The target is an EVE domain-containing protein from Serratia, and the sequence used here may represent only one domain of it.

Target sequence: MNKTPFWILLAREGETTDGRYISAEKLIALAENYSCQRYQAIVRAGYDRKEYLVNLGNVIEVKSEVENDNVCLYALIEPNELWFNYRSRDYLERIQIFPAIEFVEESNALGKKRVDSSVVGVTLTDKPVIKNLQPLNKFMLME

The site spans strands and loops. The target's strands supply Arg44, Glu102, Val104 and Val120, while its loops supply Gln37, Arg38, Tyr39 and a stretch that includes Tyr47, Arg49, Lys50, Tyr52 and Leu53. The starting design is a helical minibinder of 64 residues.

Starting sequence: SALYIAVVEFHIERLAEDLTPDEIKALRKYMEEIAQAESLAEVQRIHDRFNADLVAYVDRNLSQ

Computed backbone of the complex, before any changes:
């Protein structure tokens, strides 16, 4: 049974921990281009092969907002039952979990260029590359 | 349709180490089917078949 959706902070503009830069323009485009009716992005439990195929919920909406002169990207998550049951309480007390945005450039897949970037998923991780995100642990313990 | 082609390629690349070359070849054929589809509904059905095969291939390889 899916639970009431909630908003999470998915990304912020700025330098990543691995030295790349996330521009405000990129985040705004990702928010403008996302439609779950065009492509329903899901939340995946992790990057490991056993985790990547685990579906924890749906990304219903993506929006950008300006906070303290910093563009932020938020996602509306509709969790499924597994969202609340995948990780134990002991795990969530030891490990902070963060979202990692996944997107494709609207690039040439068969030699045809499209301009617009699109969110295609959210993967949960304990090692985010985007700085100053909020842990998701409280949402994974809710009922 | 270009979005779904990119999505298929994205997931193949993400899971490439867990797939055989023959499985990758089979999965990449879905990109051509999507390129020739005439509606969003047809694209979505092709994508659903892609996803089912992807899951089955990865699960088989995990079972060893």
């Amino acid at each position: 049974m899916n639970k009431t959706p909630f908003w999470i902070l998915l990304a912020r503009e700025g330098e990543t921990t691995d030295g790349r830069y996330i521009s405000a323009e990129k985040l705004i485009a990702l928010a403008e281009n996302y439609s779950c009716q065009r492509y329903q992005a899901i939340v995946r439990a992790g990057y490991d092969r056993k985790e990547y195929l685990v579906n924890l919920g749906n990304v219903i909406e993506v929006k950008s907002e300006v906070e303290n002169d910093n563009v932020c990207l938020y996602a509306l998550i509709e969790p499924n039952e597994l969202w609340f049951n995948y990780r134990s309480r002991d795990y969530l007390e030891r490990i902070q979990i963060f979202p990692a945005i996944e997107f494709v450039e609207e690039s040439n897949a068969l030699g045809k260029k499209r301009v617009d970037s699109s969110v295609v998923g959210v993967t949960l991780t304990d090692k985010p590359v985007i700085k100053n995100l909020q842990p998701l642990n409280k949402f994974m313990l809710m009922e | 349709s270009a979005l779904y082609i990119a999505v298929v390629e994205f997931h193949i690349e993400r899971l490439a180490e867990d797939l055989t070359p023959d499985e990758i070849k089979a999965l990449r054929k879905y990109m051509e089917e999507i390129a020739q589809a005439e509606s969003l509904a047809e694209v979505q059905r092709i994508h659903d078949r892609f996803n089912a095969d992807l899951v089955a291939y990865v699960d088989r390889n995990l079972s060893q």

Binder helix 1 makes most of the initial contacts, supported by the following loop and helix 3. Each mutant is made from, and compared with, the best design so far, termed the parent sequence. All structures are predicted, and the outcomes are computed from their interfaces rather than measured.

## Mutant 1: A2E

A2E is predicted to be neutral. Ala2, at the start of binder helix 1, rests against target Arg114, whereas glutamate finds no stable partner despite its complementary charge. The original contact therefore appears dispensable. The parent sequence is retained.

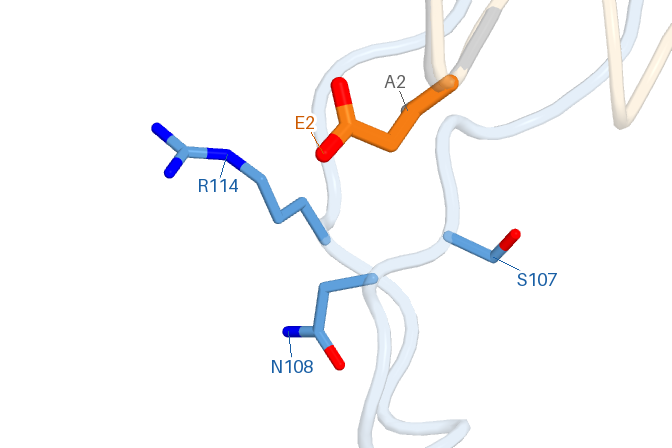
The A2E substitution, with the old side chain in gray, the new one in orange, and target Ser107, Asn108 and Arg114 in blue. Only one of the repeated predictions is pictured each time, with dashes for its possible hydrogen bonds; the text follows the consensus of the predictions, so the two can differ.

## Mutant 2: L3K and E32D

Together, L3K and E32D are expected to reduce affinity sharply. In the parent sequence, Leu3 packs against target Arg38, while Glu32 in helix 2 only grazes target Leu110. The mutant cannot be placed reliably on the target. A lysine beside a positively charged arginine is a plausible cause, although neither substitution is tested alone. Both are discarded.

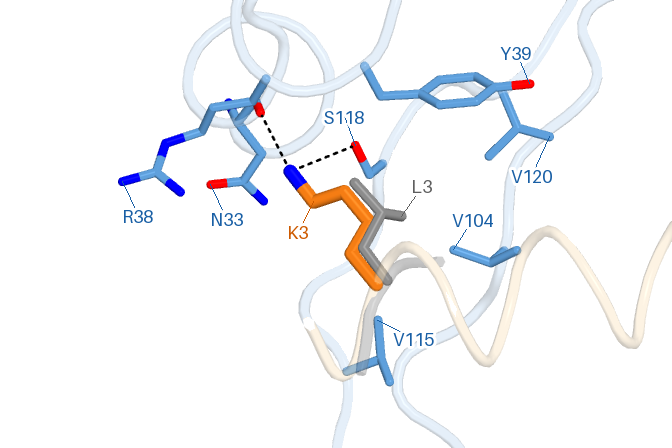
L3K among target residues including Arg38, Tyr39, Val104 and Val120.

## Mutant 3: L15V

The L15V mutant scores level with the parent sequence and is not adopted. Like leucine, valine at this helix 1 position lies against target Tyr52, although binder Leu62 loses contact with target Lys50. A smaller aliphatic side chain seems sufficient to meet the aromatic ring.

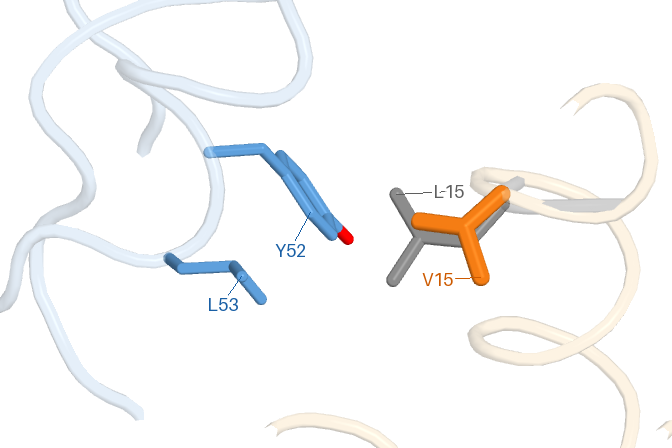
L15V beside target Tyr52 and Leu53.

## Mutant 4: Y4L and R14A

Combining Y4L with R14A in helix 1 is predicted to leave binding essentially unchanged. Binder Leu4 still touches target Tyr39 but gives up the tyrosine's packing and backbone hydrogen bond with target Arg38. Binder Ala14 keeps contact with target Tyr52 but cannot form the salt bridge to target Glu102. New packing between binder Val55 and target Leu53 may offset these losses. The parent sequence stands.

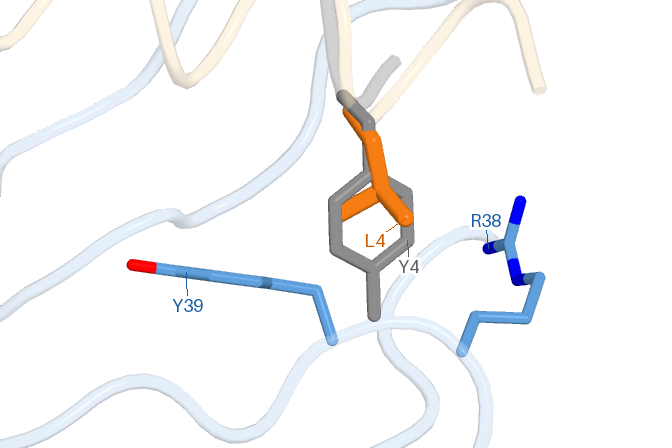
Y4L with target Arg38 and Tyr39.

## Mutant 5: F10A and R14Y

F10A with R14Y is predicted to be neutral. Truncating binder Phe10 removes its contacts with target Glu102, Val104 and Val120. Binder Tyr14 stays against target Tyr52 and exchanges the salt bridge for a hydrogen bond to the backbone of target Tyr47. Either the phenyl ring contributes little or new contacts compensate for it. Neither substitution is kept.

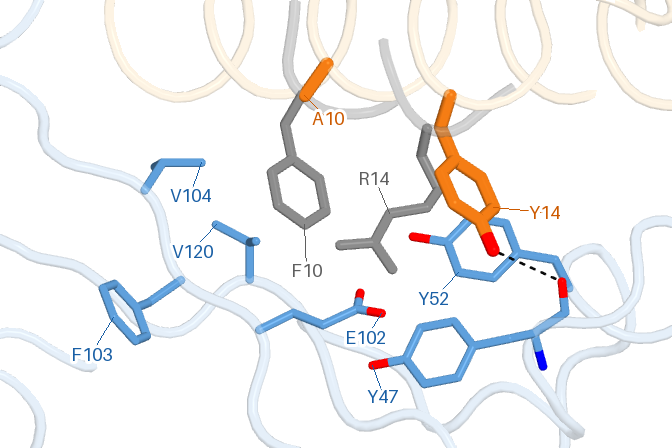
R14Y and F10A with target residues including Tyr47, Tyr52, Glu102 and Val104.

## Mutant 6: R14D and D18R

The charge reversals R14D and D18R are predicted to impair binding. Binder Asp14 pairs with target Arg44 but lies close to target Glu102, whose charge it now shares. In the binder loop, position 18 switches its salt bridge from target Arg49 to target Asp48. Repulsion between the carboxylates, along with lost packing at binder Tyr4, His11 and Leu62, may outweigh the new ion pairs. The mutant is set aside.

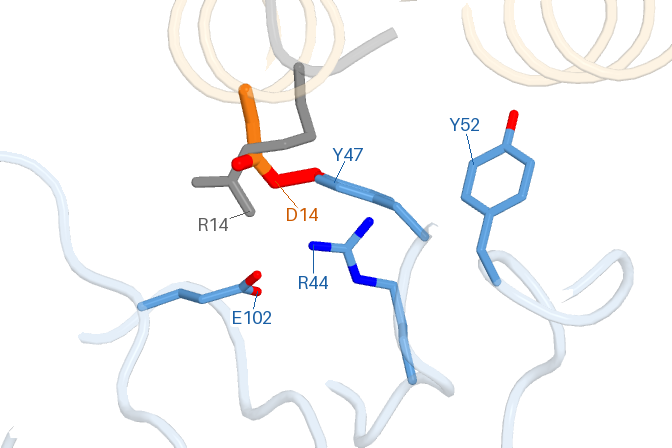
R14D with target Arg44, Tyr47, Tyr52 and Glu102.

## Mutant 7: F10H

F10H is expected to enhance affinity. Binder Phe10 lies across target Glu102, Val104 and Val120, presenting a nonpolar ring to an acidic side chain. Histidine keeps the Val104 contact and hydrogen bonds to Glu102, which probably suits this mixed surface better. Binder Val55 also gains contact with target Leu53, but the same contact appears in earlier mutants that bring no improvement. F10H enters the parent sequence.

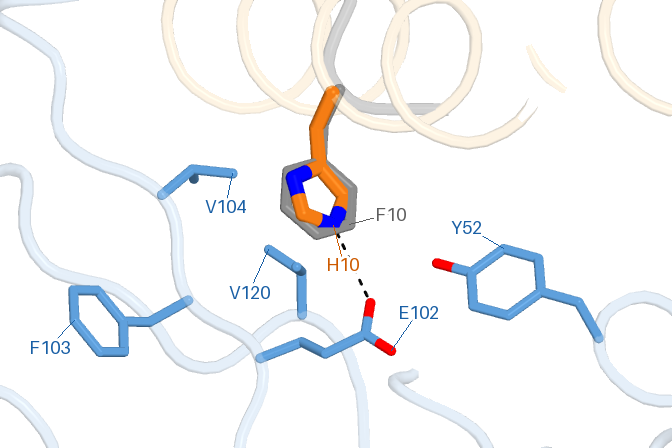
F10H with target residues including Glu102, Val104 and Val120.

## Mutant 8: L15G

L15G is predicted to be strongly deleterious and is rejected. Binder Leu15 normally contacts target Tyr52, and with glycine no dependable binding mode emerges. Because valine is tolerated here, the likely causes are the complete loss of side-chain packing and glycine's tendency to destabilize helices.

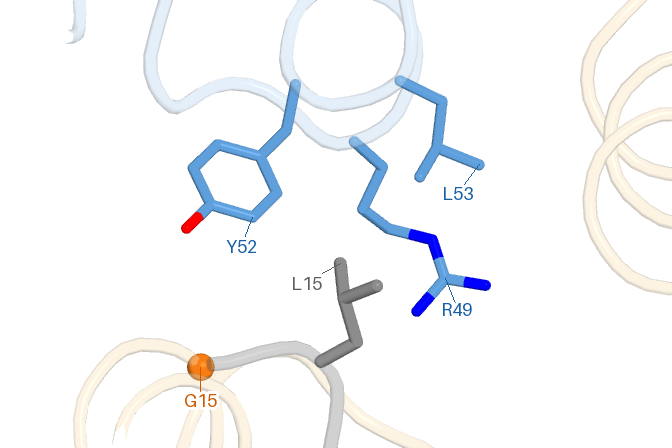
L15G near target Arg49, Tyr52 and Leu53.

## Mutant 9: E9R and R14Y

The mutant carrying E9R and R14Y scores below the parent sequence, which is retained. Binder position 9 has no persistent target contact before or after. Binder Tyr14 preserves packing with target Tyr47 and Tyr52 and bonds to the Tyr47 backbone, but loses the salt bridge to target Glu102. That loss is tolerated in mutants 4 and 5, so it may matter more alongside binder His10, or E9R may carry an indirect cost.

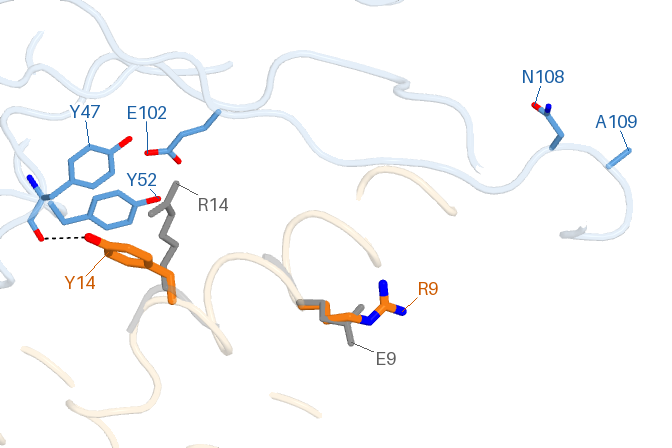
R14Y and E9R with target Tyr47, Tyr52, Glu102, Asn108 and Ala109.

## Mutant 10: E9M and L15E

Introducing E9M and L15E is expected to reduce affinity. Binder Met9, like the glutamate it replaces, does not engage the target. The binder adopts a different pose, in which Glu15 leaves target Tyr52, touches target Tyr47 and hydrogen bonds to target Thr125, near the like-charged Asp126. A carboxylate seems poorly suited to the leucine's nonpolar role, though its effect is not isolated. Both substitutions are dropped.

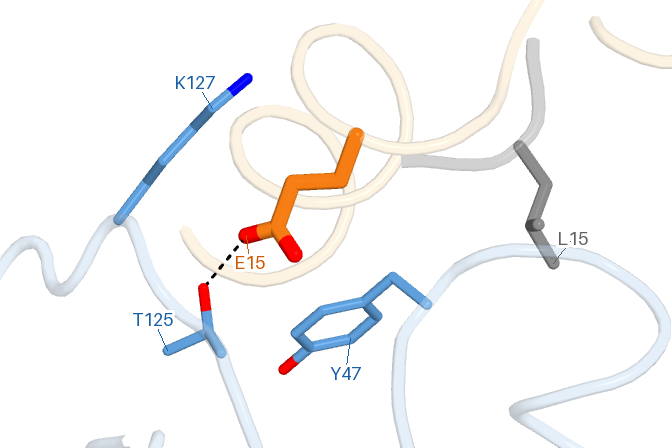
L15E with target Tyr47, Thr125 and Lys127, the old binder superimposed on the new pose.

## Mutant 11: L15G and V58I

Pairing L15G with V58I is predicted to impair binding severely. In the parent sequence, Leu15 meets target Tyr52 and Val58 in helix 3 meets target Leu53, but the mutant yields no credible complex. L15G alone behaves similarly, so little can be inferred about isoleucine. Neither is carried forward.

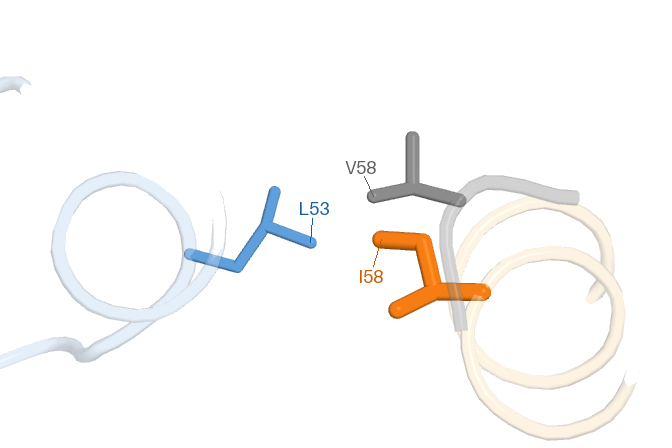
V58I beside target Leu53, with the mutant overlaid on the earlier design's pose.

## Mutant 12: Q44K and V55R

The helix 3 substitutions Q44K and V55R are together predicted to be beneficial. Binder Gln44 only brushes target Gln37 and Arg38 in the parent sequence, whereas lysine hydrogen bonds to the Gln37 backbone. Binder Arg55 maintains valine's packing against target Leu53 and adds a hydrogen bond to its backbone. Binder His11 and His47 also gain packing with target Arg44 and Tyr39, respectively. Long hydrogen-bond donors plausibly reach loop carbonyls more easily, but the two contributions cannot be separated. Both join F10H in the parent sequence.

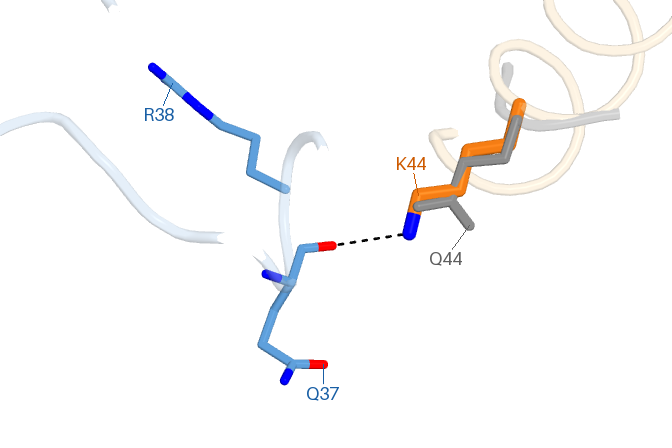
Q44K with target Gln37 and Arg38.

## Mutant 13: D59E

No appreciable change in affinity is expected from D59E. Neither acid at this helix 3 position holds a target contact, and the loss of packing between binder His11 and target Arg44 has no evident cost. Aspartate is retained.

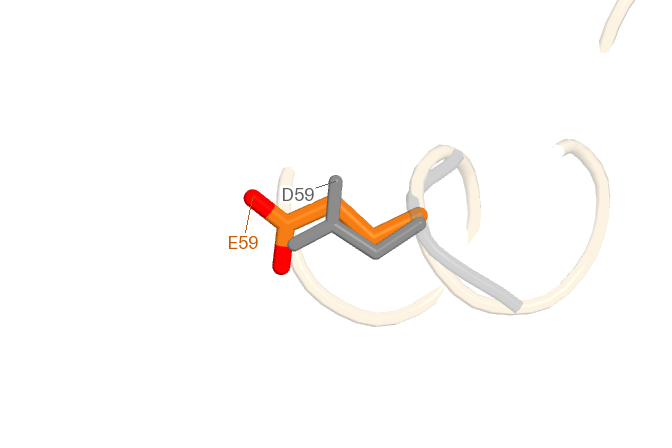
D59E, with no target residue near enough to be drawn.

## Mutant 14: L15Y and L40E

With L15Y and L40E, the mutant scores far below the parent sequence and is discarded. Binder Tyr15 keeps leucine's contacts with target Tyr52 and Leu53 and adds target Arg49, while position 40 in helix 3 remains marginal to the interface. Binder Tyr4 and His11 lose packing against target Arg38 and Arg44, respectively. These modest changes do not explain so large a decline; the bulkier ring, the new charge or both could be responsible.

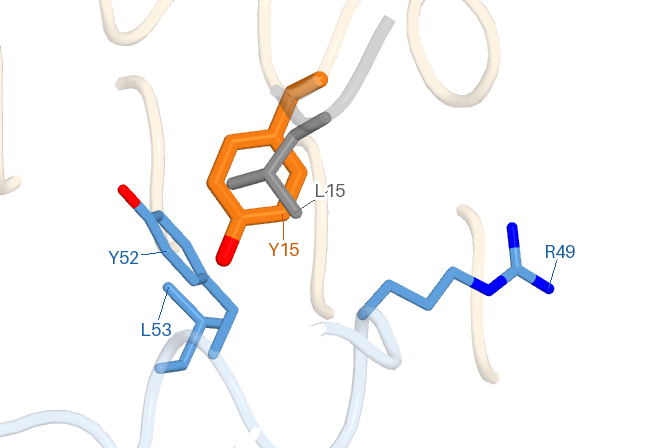
L15Y beside target Arg49, Tyr52 and Leu53.

## Mutant 15: L15G and D59E

L15G combined with D59E is expected to reduce affinity greatly. Binder Leu15 contacts both target Tyr52 and Leu53 in the parent sequence, whereas the mutant has no well-defined placement. Since D59E alone is neutral, glycine is the probable cause. The pair is rejected.

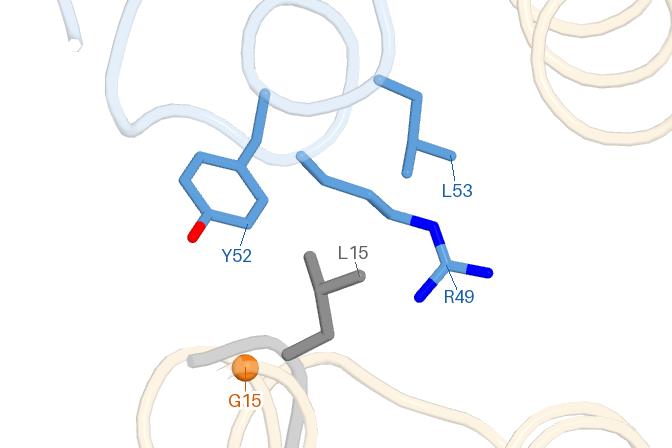
L15G with target Arg49, Tyr52 and Leu53.

## Mutant 16: L15G

Made alone in the current parent sequence, L15G is again predicted to be highly deleterious. Without the leucine against target Tyr52 and Leu53, the complex cannot be modelled with confidence. The added helix 3 hydrogen bonds apparently cannot compensate, and leucine stays.

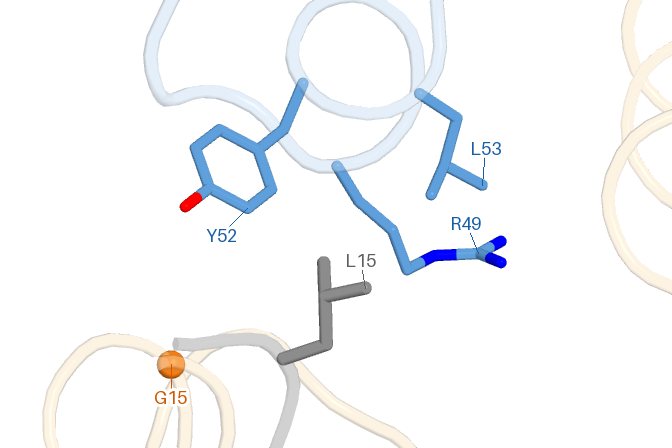
The single substitution L15G near target Arg49, Tyr52 and Leu53.

## Mutant 17: L62K

L62K is predicted to impair binding and is not kept. Binder Leu62, near the end of helix 3, lies against target Arg49 and Lys50. Lysine retains only the Lys50 contact, and the salt bridge between binder Arg14 and target Glu102 also disappears. Leucine can presumably pack along the aliphatic parts of the two basic side chains, whereas another positive charge is repelled.

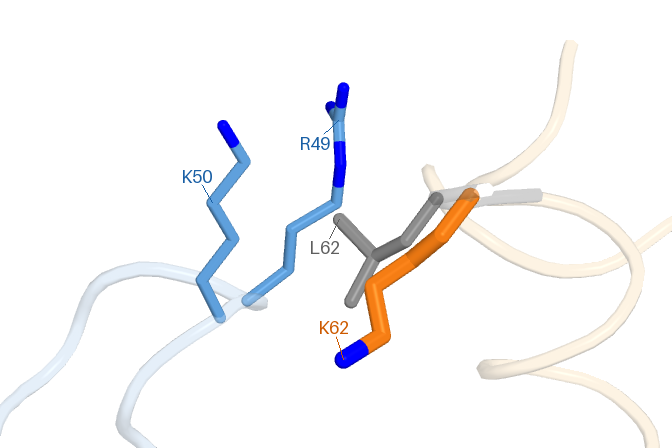
L62K beside target Arg49 and Lys50.

## The resulting design and the preferences of the site

The best design overall is mutant 12, which carries F10H, Q44K and V55R. It scores far above the starting design, and its interface is predicted with confidence.

Final sequence: SALYIAVVEHHIERLAEDLTPDEIKALRKYMEEIAQAESLAEVKRIHDRFNADLRAYVDRNLSQ

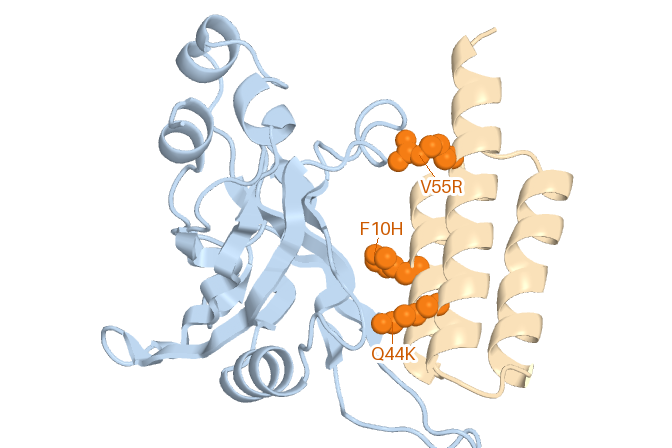
The final complex, with the target in pale blue, the binder in pale orange, and the side chains introduced by F10H, Q44K and V55R as orange spheres.

The predictions favor an interface carried by helix 1. Binder Leu3, Tyr4, Ala6 and Val7 cover target Arg38, Tyr39, Val104 and Val120, while His10 supplies a polar ring for target Glu102. Binder His11 engages target Arg44 and Tyr52. Position 15 is best served by an aliphatic side chain against target Tyr52, either leucine or, as tested in the starting design, valine. Binder Arg14 and Asp18 complement target Glu102 and Arg49, although the arginine is replaceable in some combinations.

On helix 3, the predictions favor Lys44 and Arg55 together as donors to the target's loop backbone, with nonpolar residues at positions 58 and 62. They argue most clearly against glycine at position 15, and also against lysine at position 62. On the weaker evidence of paired substitutions, they disfavor lysine at position 3, glutamate or tyrosine at position 15, and reversed charges at positions 14 and 18.